# Mutating an antibody Fv against a cupin protein

The target is a Cupin type-2 domain-containing protein from Halobacteria.

Target sequence: MSDTPSADTDADDSPFGHTHFVDDDCLASPPAGKVVRFRERPDDPETDPLRFDMWLAAEGSHGPMRHVHPEQVERLSVQSGTMGITHEGDRRQLTAGATAVVPAGDVHRFWNAGDDVLHVRGSVTPGLRTEQFMRVTYGLARDGAPVTPSGMPLNALRLAVLLDEFDDMLLLAHLPMWLQLLGIRTTAVLGRAVGYDNRYPEYLPVRRE

Starting Fv, numbered sequentially along each chain: VH: QVQLQESGPGLVKPSETLSLTCTVSGFFVYLRRWHWVRQAPGKGLEWLGVIMFKGRTYYNTPFTSRLTISVDTSKNQFSLKLSSVTAADTAVYYCARADEGGFEHWGQGTLVTVSS VL: EIVLTQSPDFQSVTPKEKVTITCRASQSVRKNLHWYQQKPDQSPKLLIKHASTLESGIPSRFSGSGSGTDFTLTINSLEAEDAATYYCQQSKNHPWTFGQGTKLEIK

Predicted starting complex, target first:
Amino acid sequence: MSDTPSADTDADDSPFGHTHFVDDDCLASPPAGKVVRFRERPDDPETDPLRFDMWLAAEGSHGPMRHVHPEQVERLSVQSGTMGITHEGDRRQLTAGATAVVPAGDVHRFWNAGDDVLHVRGSVTPGLRTEQFMRVTYGLARDGAPVTPSGMPLNALRLAVLLDEFDDMLLLAHLPMWLQLLGIRTTAVLGRAVGYDNRYPEYLPVRRE
Amino acid sequence: QVQLQESGPGLVKPSETLSLTCTVSGFFVYLRRWHWVRQAPGKGLEWLGVIMFKGRTYYNTPFTSRLTISVDTSKNQFSLKLSSVTAADTAVYYCARADEGGFEHWGQGTLVTVSS
Amino acid sequence: EIVLTQSPDFQSVTPKEKVTITCRASQSVRKNLHWYQQKPDQSPKLLIKHASTLESGIPSRFSGSGSGTDFTLTINSLEAEDAATYYCQQSKNHPWTFGQGTKLEIK
């Protein structure tokens, strides 16, 4: 006689348990220690935000490398735990109730700076193809592709094909834009020649309505 | 502080091409999205189009065959060309930037008159 | 294309009174609606973003409300400098569109 909605739940369960894989709105990257749940999808990806929840494990997770979104404003509201953030060189720690706003073009990076799971409610505006990018990168990590601590493919050819396909969402802070775009494009040509795909339909949802 | 400044000829003859430049200071033109909006004398605001990262564009429907928006990263400028102009194209032209859909930054506007 | 219809087109108002301007969208824009003030010979000035968020530096007498298709800009105690034309604008879908404008004058 149990009212419990999720199987195997007890006091030590984390949001990284299998219950976060039960529907089409939730993605896990276990090697990167990350889980994402989509709350609201853009009707027009070129203008509407993508809204989501993200959980970062207390150990074994890392945020992204220092990067820039060329066109997206990112908002991150801490729901629980402690988020570390570097924003244009300024380092801060934020706890529940605090919000970080990262305008497009600003260099940033965030991570779990606390001893508990970090829960952040976030958005990127415009949403663009961010959900598709996450589904591919999380799916590859989940299915055993070697990944960096931040969950990106370690294979440079595969990574270049993905970044060339999703070329409007992030740039690395360490390189001039023209150099990294040229390097990504040329490396992606080689990656496609050796058979790396740029779409991964097995990770993308079937459109409805 | 980001500033936008329109420049270009104030008088254009009918059937010719209207050409304007927006000089961006305080921020890099190759990031974000950059818009053109116009306002005919005594009329409301009309969105013309946007240039996006890596030169993608979207033009308002009436202008798809006549409007070109482009960027020059070496001068930190973006530009508008409107071909085959008529008196109906007489307006104040604004360049603008919207970070989350609302236009926080506007140029001062430049009046372009189409007259023979 | 999403059409924005403002009401009224024109309103003559007494200082210190409450003023309400409405904007109706032809289809839902959720909260992607923004309000502007434009004085003669000036660029538009953003007042309210995302239906209800007051832009920095805008007096607290301005407020916005609504979602979906029906939106309202309110000026709770009109000042003389509020005489201007007001526009709504949606950013839900390309092409972005503006309402036709509402001109406020002081009696």
């Amino acid at each position: 006689m149990s009212d419990t909605p999720s199987a195997d739940t007890d006091a030590d369960d984390s949001p990284f348990g299998h219950t976060h894989f039960v529907d089409d709105d939730c993605l896990a990257s276990p090697p990167a220690g990350k889980v994402v749940r989509f709350r609201e999808r853009p009707d027009d990806p070129e203008t509407d935000p993508l809204r989501f929840d993200m959980w970062l494990a207390a150990e074994g997770s890392h945020g992204p490398m220092r990067h820039v979104h060329p066109e997206q404003v990112e908002r991150l509201s801490v729901q629980s735990g402690t988020m570390g953030i570097t924003h244009e060189g300024d380092r801060r720690q934020l706890t529940a109730g605090a919000t970080a706003v990262v305008p497009a073009g600003d260099v940033h990076r965030f991570w779990n700076a606390g001893d508990d799971v970090l829960h952040v409610r976030g958005s990127v505006t415009p949403g663009l193809r961010t959900e598709q990018f996450m589904r591919v990168t999380y799916g590859l990590a989940r299915d055993g592709a070697p990944v960096t601590p931040s969950g990106m493919p370690l294979n440079a050819l595969r990574l270049a094909v993905l970044l060339d396909e999703f070329d409007d969402m992030l740039l690395l802070a360490h390189l001039p834009m023209w150099l990294q775009l040229l390097g990504i494009r040329t490396t992606a040509v080689l990656g496609r020649a050796v058979g790396y795909d740029n779409r991964y339909p097995e990770y993308l949802p079937v459109r409805r309505e | 502080q980001v500033q936008l400044q329109e420049s270009g000829p104030g008088l254009v003859k009918p059937s010719e091409t209207l050409s304007l430049t927006c000089t961006v200071s305080g921020f890099f033109v190759y990031l974000r999205r950059w818009h053109w909006v116009r306002q005919a004398p005594g009329k409301g605001l009309e969105w013309l189009g946007v240039i996006m990262f890596k030169g993608r564009t979207y033009y308002n429907t009436p202008f798809t065959s006549r409007l070109t928006i482009s960027v020059d990263t070496s001068k930190n400028q973006f530009s508008l060309k409107l071909s085959s102009v008529t008196a109906a194209d007489t307006a104040v032209y604004y360049c603008a930037r919207a970070d989350e859909g609302g236009f926080e930054h506007w140029g001062q506007g430049t009046l372009v008159t189409v007259s023979s | 294309e999403i059409v924005l219809t403002q009401s009224p087109d024109f309103q003559s108002v007494t200082p210190k009174e409450k003023v309400t301007i409405t904007c109706r969208a032809s289809q839902s824009v959720r909260k992607n609606l923004h309000w502007y003030q434009q004085k003669p010979d000036q660029s538009p000035k953003l007042l309210i973003k995302h239906a209800s968020t007051l832009e920095s530096g805008i007096p607290s007498r301005f407020s916005g409300s609504g979602s979906g298709t029906d939106f309202t800009l309110t000026i709770n105690s009109l000042e003389a400098e509020d005489a201007a034309t007001y526009y709504c604008q949606q950013s839900k879908n390309h092409p972005w569109t503006f309402g036709q404008g509402t001109k406020l004058e002081i009696k």

All structures and binding outcomes here are computer predictions, not measurements.

## Round 1

Heavy-chain Gly101, in CDR-H3, has no steady contact with the target. How does predicted binding shift, if at all, with G101I?

It shifts sharply downward, so the starting design remains the parent, the design on which new mutations are made. The variant cannot be placed reliably on the target. A branched side chain may not fit here, or the loop may need glycine's flexibility.

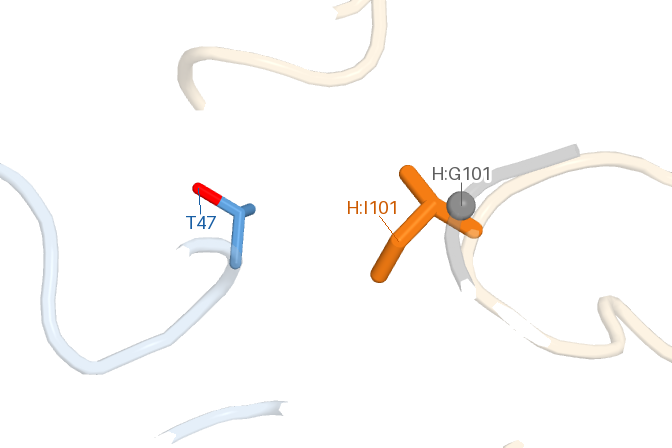
Heavy-chain G101I near target Thr47, with the old residue gray, the new one orange and the target blue. Each close-up shows one of several predicted models, with close polar atoms joined by dashes; only those that persist from model to model count as bonds in the text.

## Round 2

Heavy-chain Tyr30 (CDR-H1) rests against target Met177, and light-chain Asn32 (CDR-L1) hydrogen-bonds to target Asp48. What is the predicted effect of heavy-chain Y30F + light-chain N32Y on binding?

Positive, and this variant becomes the parent. Heavy-chain Phe30 touches target Leu181 as well as Met177, while light-chain Tyr32 keeps the hydrogen bond and lies against target Thr47 and Asp48. The added packing probably outweighs the contacts lost by light-chain Lys92 and His94, though neither mutation can take sole credit.

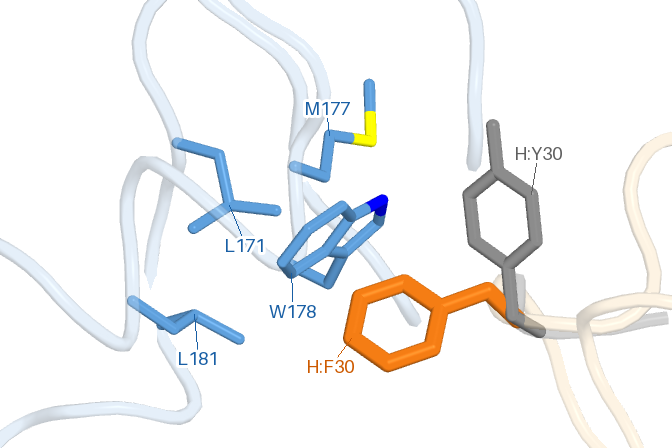
Heavy-chain Y30F with target Leu171, Met177, Trp178 and Leu181.

## Round 3

Heavy-chain Arg32 (CDR-H1) shares a backbone hydrogen bond with target Pro70. It also touches target Ala104 and hydrogen-bonds to that residue's backbone. Would R32L be worth keeping?

No, predicted binding declines steeply, and the parent stays. No dependable pose emerges. Leucine's side chain cannot donate a hydrogen bond, which may cost the link to target Ala104.

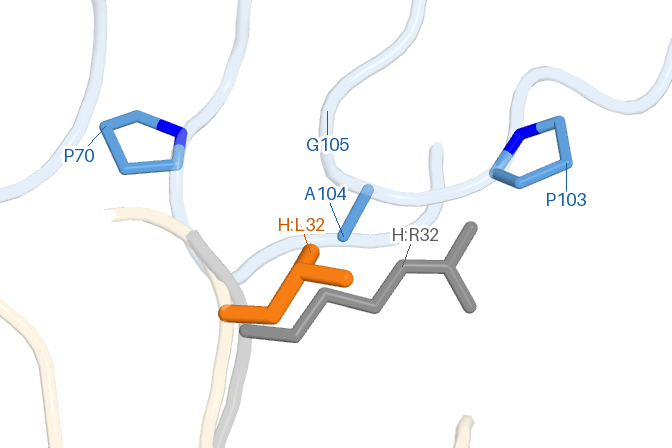
Heavy-chain R32L with target Pro70, Pro103, Ala104 and Gly105.

## Round 4

Heavy-chain Arg32 holds target Pro70 and Ala104. Heavy-chain Phe53 (CDR-H2) nestles among target Pro70, Glu71, Asp168, Leu171 and Leu181, its backbone hydrogen-bonded to Glu71. Does R32I + F53Y favor or disfavor binding?

It strongly disfavors predicted binding and is dropped. The arrangement of the complex becomes uncertain. Isoleucine lacks arginine's polar tip, and tyrosine's hydroxyl may fit poorly in a snug site, but their effects cannot be separated.

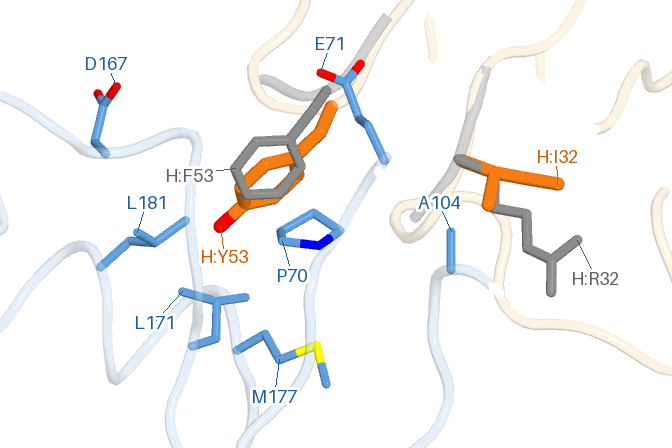
Heavy-chain R32I + F53Y laid onto the parent's pose, with target residues including Pro70, Glu71, Ala104 and Leu171.

## Round 5

Light-chain Lys92 (CDR-L3) forms a salt bridge with target Asp48, and its backbone hydrogen-bonds to target Thr47. Does K92R weaken or strengthen binding?

It strengthens predicted binding and is carried forward. Arginine makes the same contacts, and light-chain Tyr32 loses its packing against target Asp48, so the contacts do not explain the gain. Arginine's broader charged group may simply suit this acidic loop.

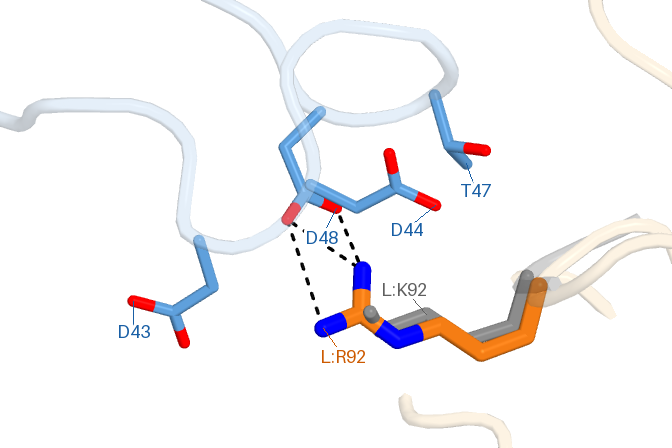
Light-chain K92R with target Asp43, Asp44, Thr47 and Asp48.

## Round 6

Heavy-chain Met52 (CDR-H2) only grazes target Glu46 and Glu71, and heavy-chain Ala98 (CDR-H3) makes no lasting target contact. Is M52K + A98E favorable or unfavorable for binding?

Favorable, by prediction, and both mutations join the parent. Heavy-chain Lys52 forms a salt bridge with target Glu46, while heavy-chain Glu98 finds no steady partner on the target. Light-chain Arg92 loses its backbone bond to target Thr47. A positive charge beside two glutamates is a plausible reason for the gain, but M52K is not tested alone.

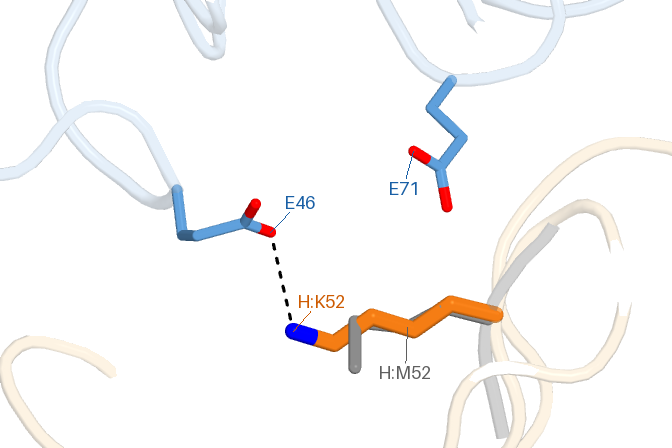
Heavy-chain M52K with target Glu46 and Glu71.

## Round 7

Heavy-chain Arg32 still hydrogen-bonds to the backbones of target Pro70 and Ala104. Which way, if either, does R32G move predicted binding?

Far downward, and the parent is unchanged. There is no trustworthy pose to inspect. Removing the side chain presumably gives up the hold on target Ala104 and may loosen CDR-H1.

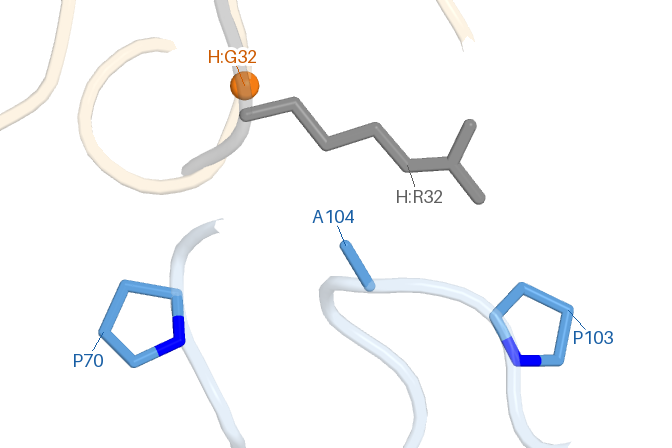
Heavy-chain R32G laid onto the parent's pose, with target Pro70, Pro103 and Ala104.

## Round 8

Light-chain Tyr32 leans on target Thr47 and hydrogen-bonds to target Asp48. What is the predicted effect of Y32Q on binding?

Negative, so tyrosine stays. Glutamine bonds to the backbone of target Thr47 but keeps neither of tyrosine's contacts. The ring's packing and its reach to target Asp48 seem to be worth more than the gains elsewhere, which include a salt bridge from heavy-chain Arg56 to target Asp168.

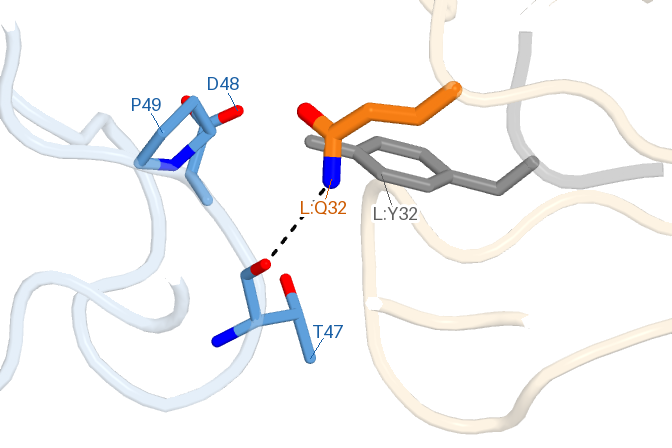
Light-chain Y32Q with target Thr47, Asp48 and Pro49.

## Round 9

Heavy-chain Asp99 (CDR-H3) just brushes target Val73, while light-chain Tyr32 engages target Thr47 and Asp48. Would heavy-chain D99A + light-chain Y32Q be worth adopting?

No, modelled binding declines. Both new residues make only glancing contact, and heavy-chain Arg33 loses its salt bridges to target Glu46 and Glu71, although other contacts form. Since Y32Q is unfavorable alone, the part played by D99A is unclear.

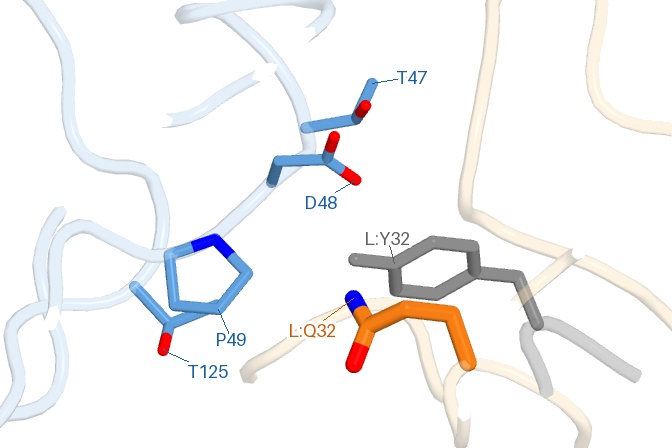
Light-chain Y32Q with target Thr47, Asp48, Pro49 and Thr125.

## Round 10

Heavy-chain Glu100 (CDR-H3) sits against target Val73 and forms a salt bridge with target Arg75. Light-chain Tyr32 contacts target Thr47 and Asp48. Does heavy-chain E100D + light-chain Y32F favor or disfavor binding?

It heavily disfavors predicted binding, and the parent stands. The variant has no convincing placement. The shorter aspartate may fall short of target Arg75, and phenylalanine has no hydroxyl to offer target Asp48. Either or both could be responsible.

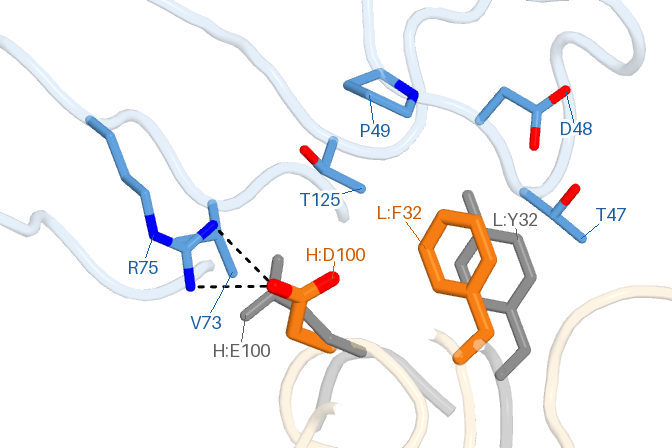
Heavy-chain E100D + light-chain Y32F with target residues including Thr47, Asp48, Val73 and Arg75.

## Round 11

Heavy-chain Phe53 fits against target Pro70, Glu71, Asp168 and Leu171, while light-chain Ser91 (CDR-L3) scarcely reaches target Thr47. Does heavy-chain F53T + light-chain S91K weaken or strengthen binding?

It greatly weakens predicted binding, and neither mutation is kept. With the pose unresolved, the cause is uncertain. Threonine probably cannot fill the ring's space, and lysine may crowd the interface.

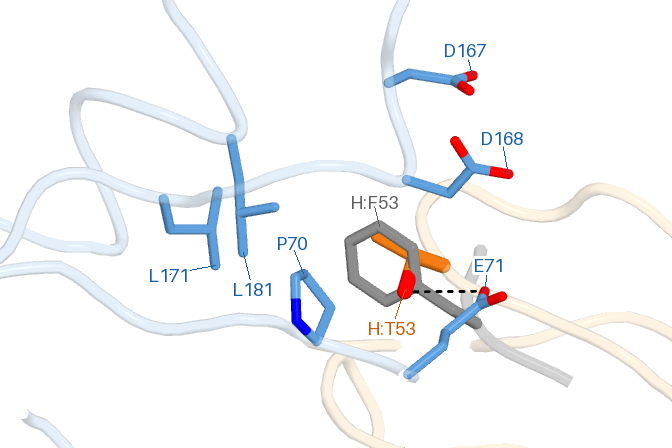
Heavy-chain F53T with target residues including Pro70, Glu71, Asp168 and Leu171.

## Round 12

Heavy-chain Phe28 (CDR-H1) has no consistent contact with the target. Is F28N favorable or unfavorable for binding?

It is predicted to be favorable, and the variant becomes the parent. Asparagine only skims target Met177, too little to explain the gain. A small polar residue may better suit the loop's shape or exposure.

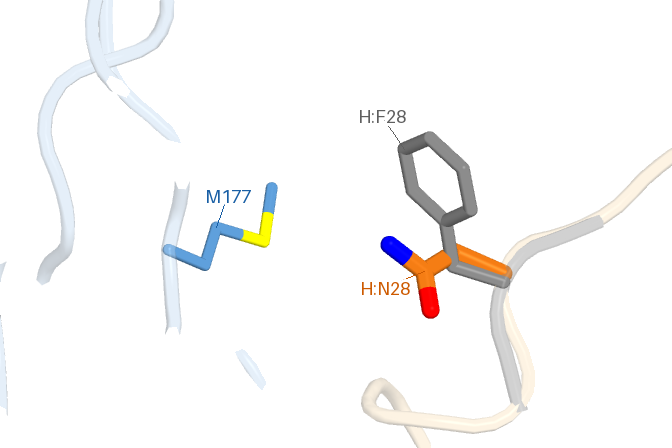
Heavy-chain F28N with target Met177.

## Round 13

Light-chain Tyr32 touches target Thr47 and hydrogen-bonds to target Asp48, which also pairs with light-chain Arg92. What effect does Y32R + R92E have on predicted binding?

A negative one, so the parent is retained. Light-chain Arg32 forms a salt bridge with target Asp48, touches target Thr47 and bonds to its backbone, but light-chain Glu92 makes no stable contact. Placing a negative charge by an acidic loop, losing the tyrosine ring, or both may outweigh the new bridge.

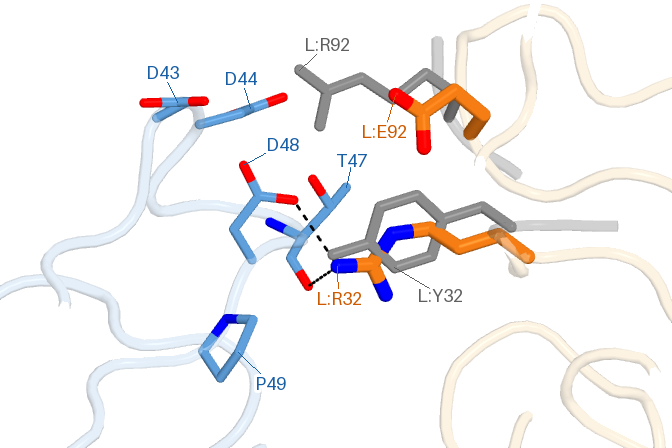
Light-chain Y32R + R92E with target Asp43, Asp44, Thr47, Asp48 and Pro49.

## Round 14

Heavy-chain Lys54 (CDR-H2) lies against target Asp167 and Leu181, forming a salt bridge with the former but sitting near the like-charged target Arg185. Light-chain Arg92 pairs with target Asp48. Would heavy-chain K54E + light-chain R92K be worth keeping?

No, computed binding declines. Heavy-chain Glu54 keeps the packing but now faces a like charge in target Asp167, and light-chain Lys92 only brushes target Asp44 and Thr47. The lost salt bridges probably cost more than is saved by easing repulsion from target Arg185.

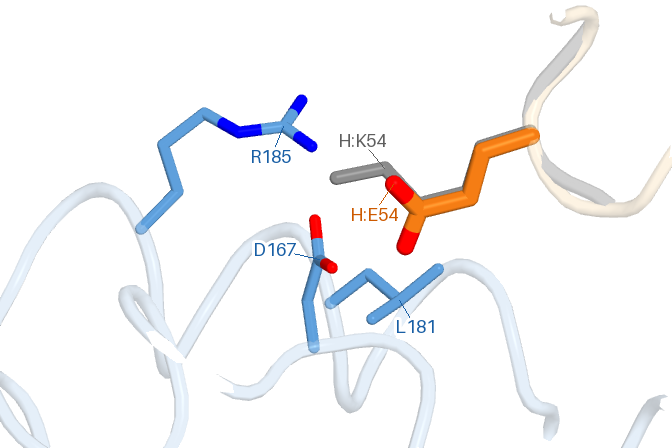
Heavy-chain K54E with target Asp167, Leu181 and Arg185.

## Round 15

In the parent that now carries heavy-chain F28N, heavy-chain Arg32 retains its bonds to target Pro70 and Ala104. How does predicted binding shift, if at all, with R32G?

It shifts downward, though less severely than in round 7, and arginine stays. Glycine keeps the backbone bond to target Pro70 but loses target Ala104, which heavy-chain Phe27 now touches. Heavy-chain Arg33 also loses its bonds to target Glu46, suggesting that heavy-chain Arg32 helps position its neighbor.

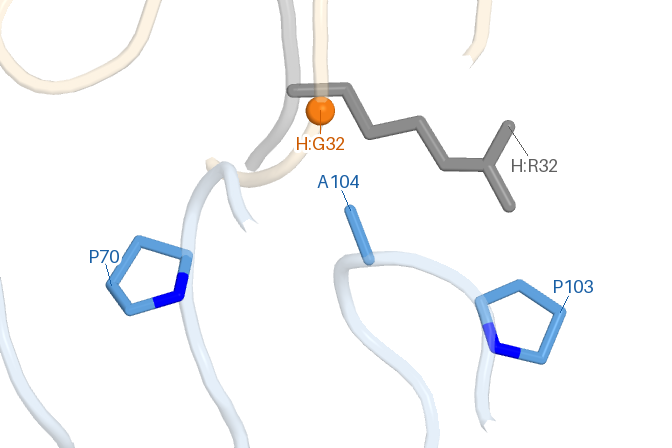
Heavy-chain R32G with target Pro70, Pro103 and Ala104.

## What this target wants from a binder

The best design comes from round 12 and is predicted to bind far better than the starting Fv. It carries heavy-chain F28N + Y30F + M52K + A98E and light-chain N32Y + K92R.

Final sequence: VH: QVQLQESGPGLVKPSETLSLTCTVSGFNVFLRRWHWVRQAPGKGLEWLGVIKFKGRTYYNTPFTSRLTISVDTSKNQFSLKLSSVTAADTAVYYCAREDEGGFEHWGQGTLVTVSS VL: EIVLTQSPDFQSVTPKEKVTITCRASQSVRKYLHWYQQKPDQSPKLLIKHASTLESGIPSRFSGSGSGTDFTLTINSLEAEDAATYYCQQSRNHPWTFGQGTKLEIK

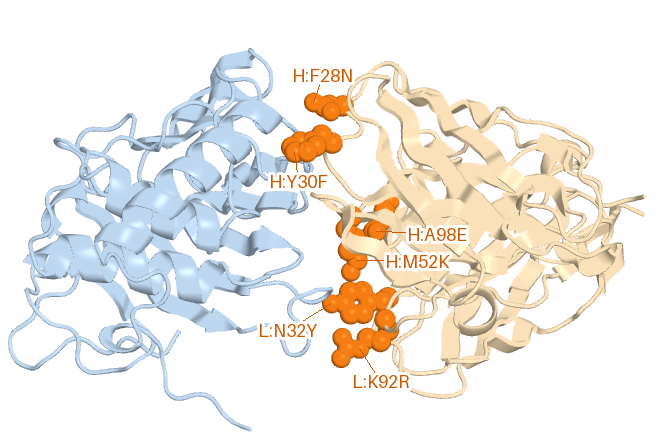
The final complex, with the target pale blue, the binder pale orange and side chains that differ from the start as orange spheres.

The predictions favor positive side chains facing the target's acidic loops. Heavy-chain Arg33, Lys52 and Arg56 surround target Glu46, with both arginines also reaching target Glu71. Heavy-chain Lys54 pairs with target Asp167, and light-chain Arg30 and Arg92 with target Asp48. The charges reverse at target Arg75, whose partner is heavy-chain Glu100.

They also favor aromatic and nonpolar packing: heavy-chain Phe30 on the target's helical Met177 and Leu181, heavy-chain Leu31 and Phe53 around target Pro70, and light-chain Tyr32 on target Thr47. Heavy-chain position 32 appears to need arginine's long, hydrogen-bonding side chain to hold target Ala104, while peripheral heavy-chain position 28 does better with asparagine than phenylalanine.

The predictions argue most directly against replacing heavy-chain Arg32, putting a bulky residue at heavy-chain Gly101, or trading light-chain Tyr32 for glutamine. Paired mutations also caution against shrinking heavy-chain Phe53 or Glu100, and against acidic residues at heavy-chain position 54 or light-chain position 92.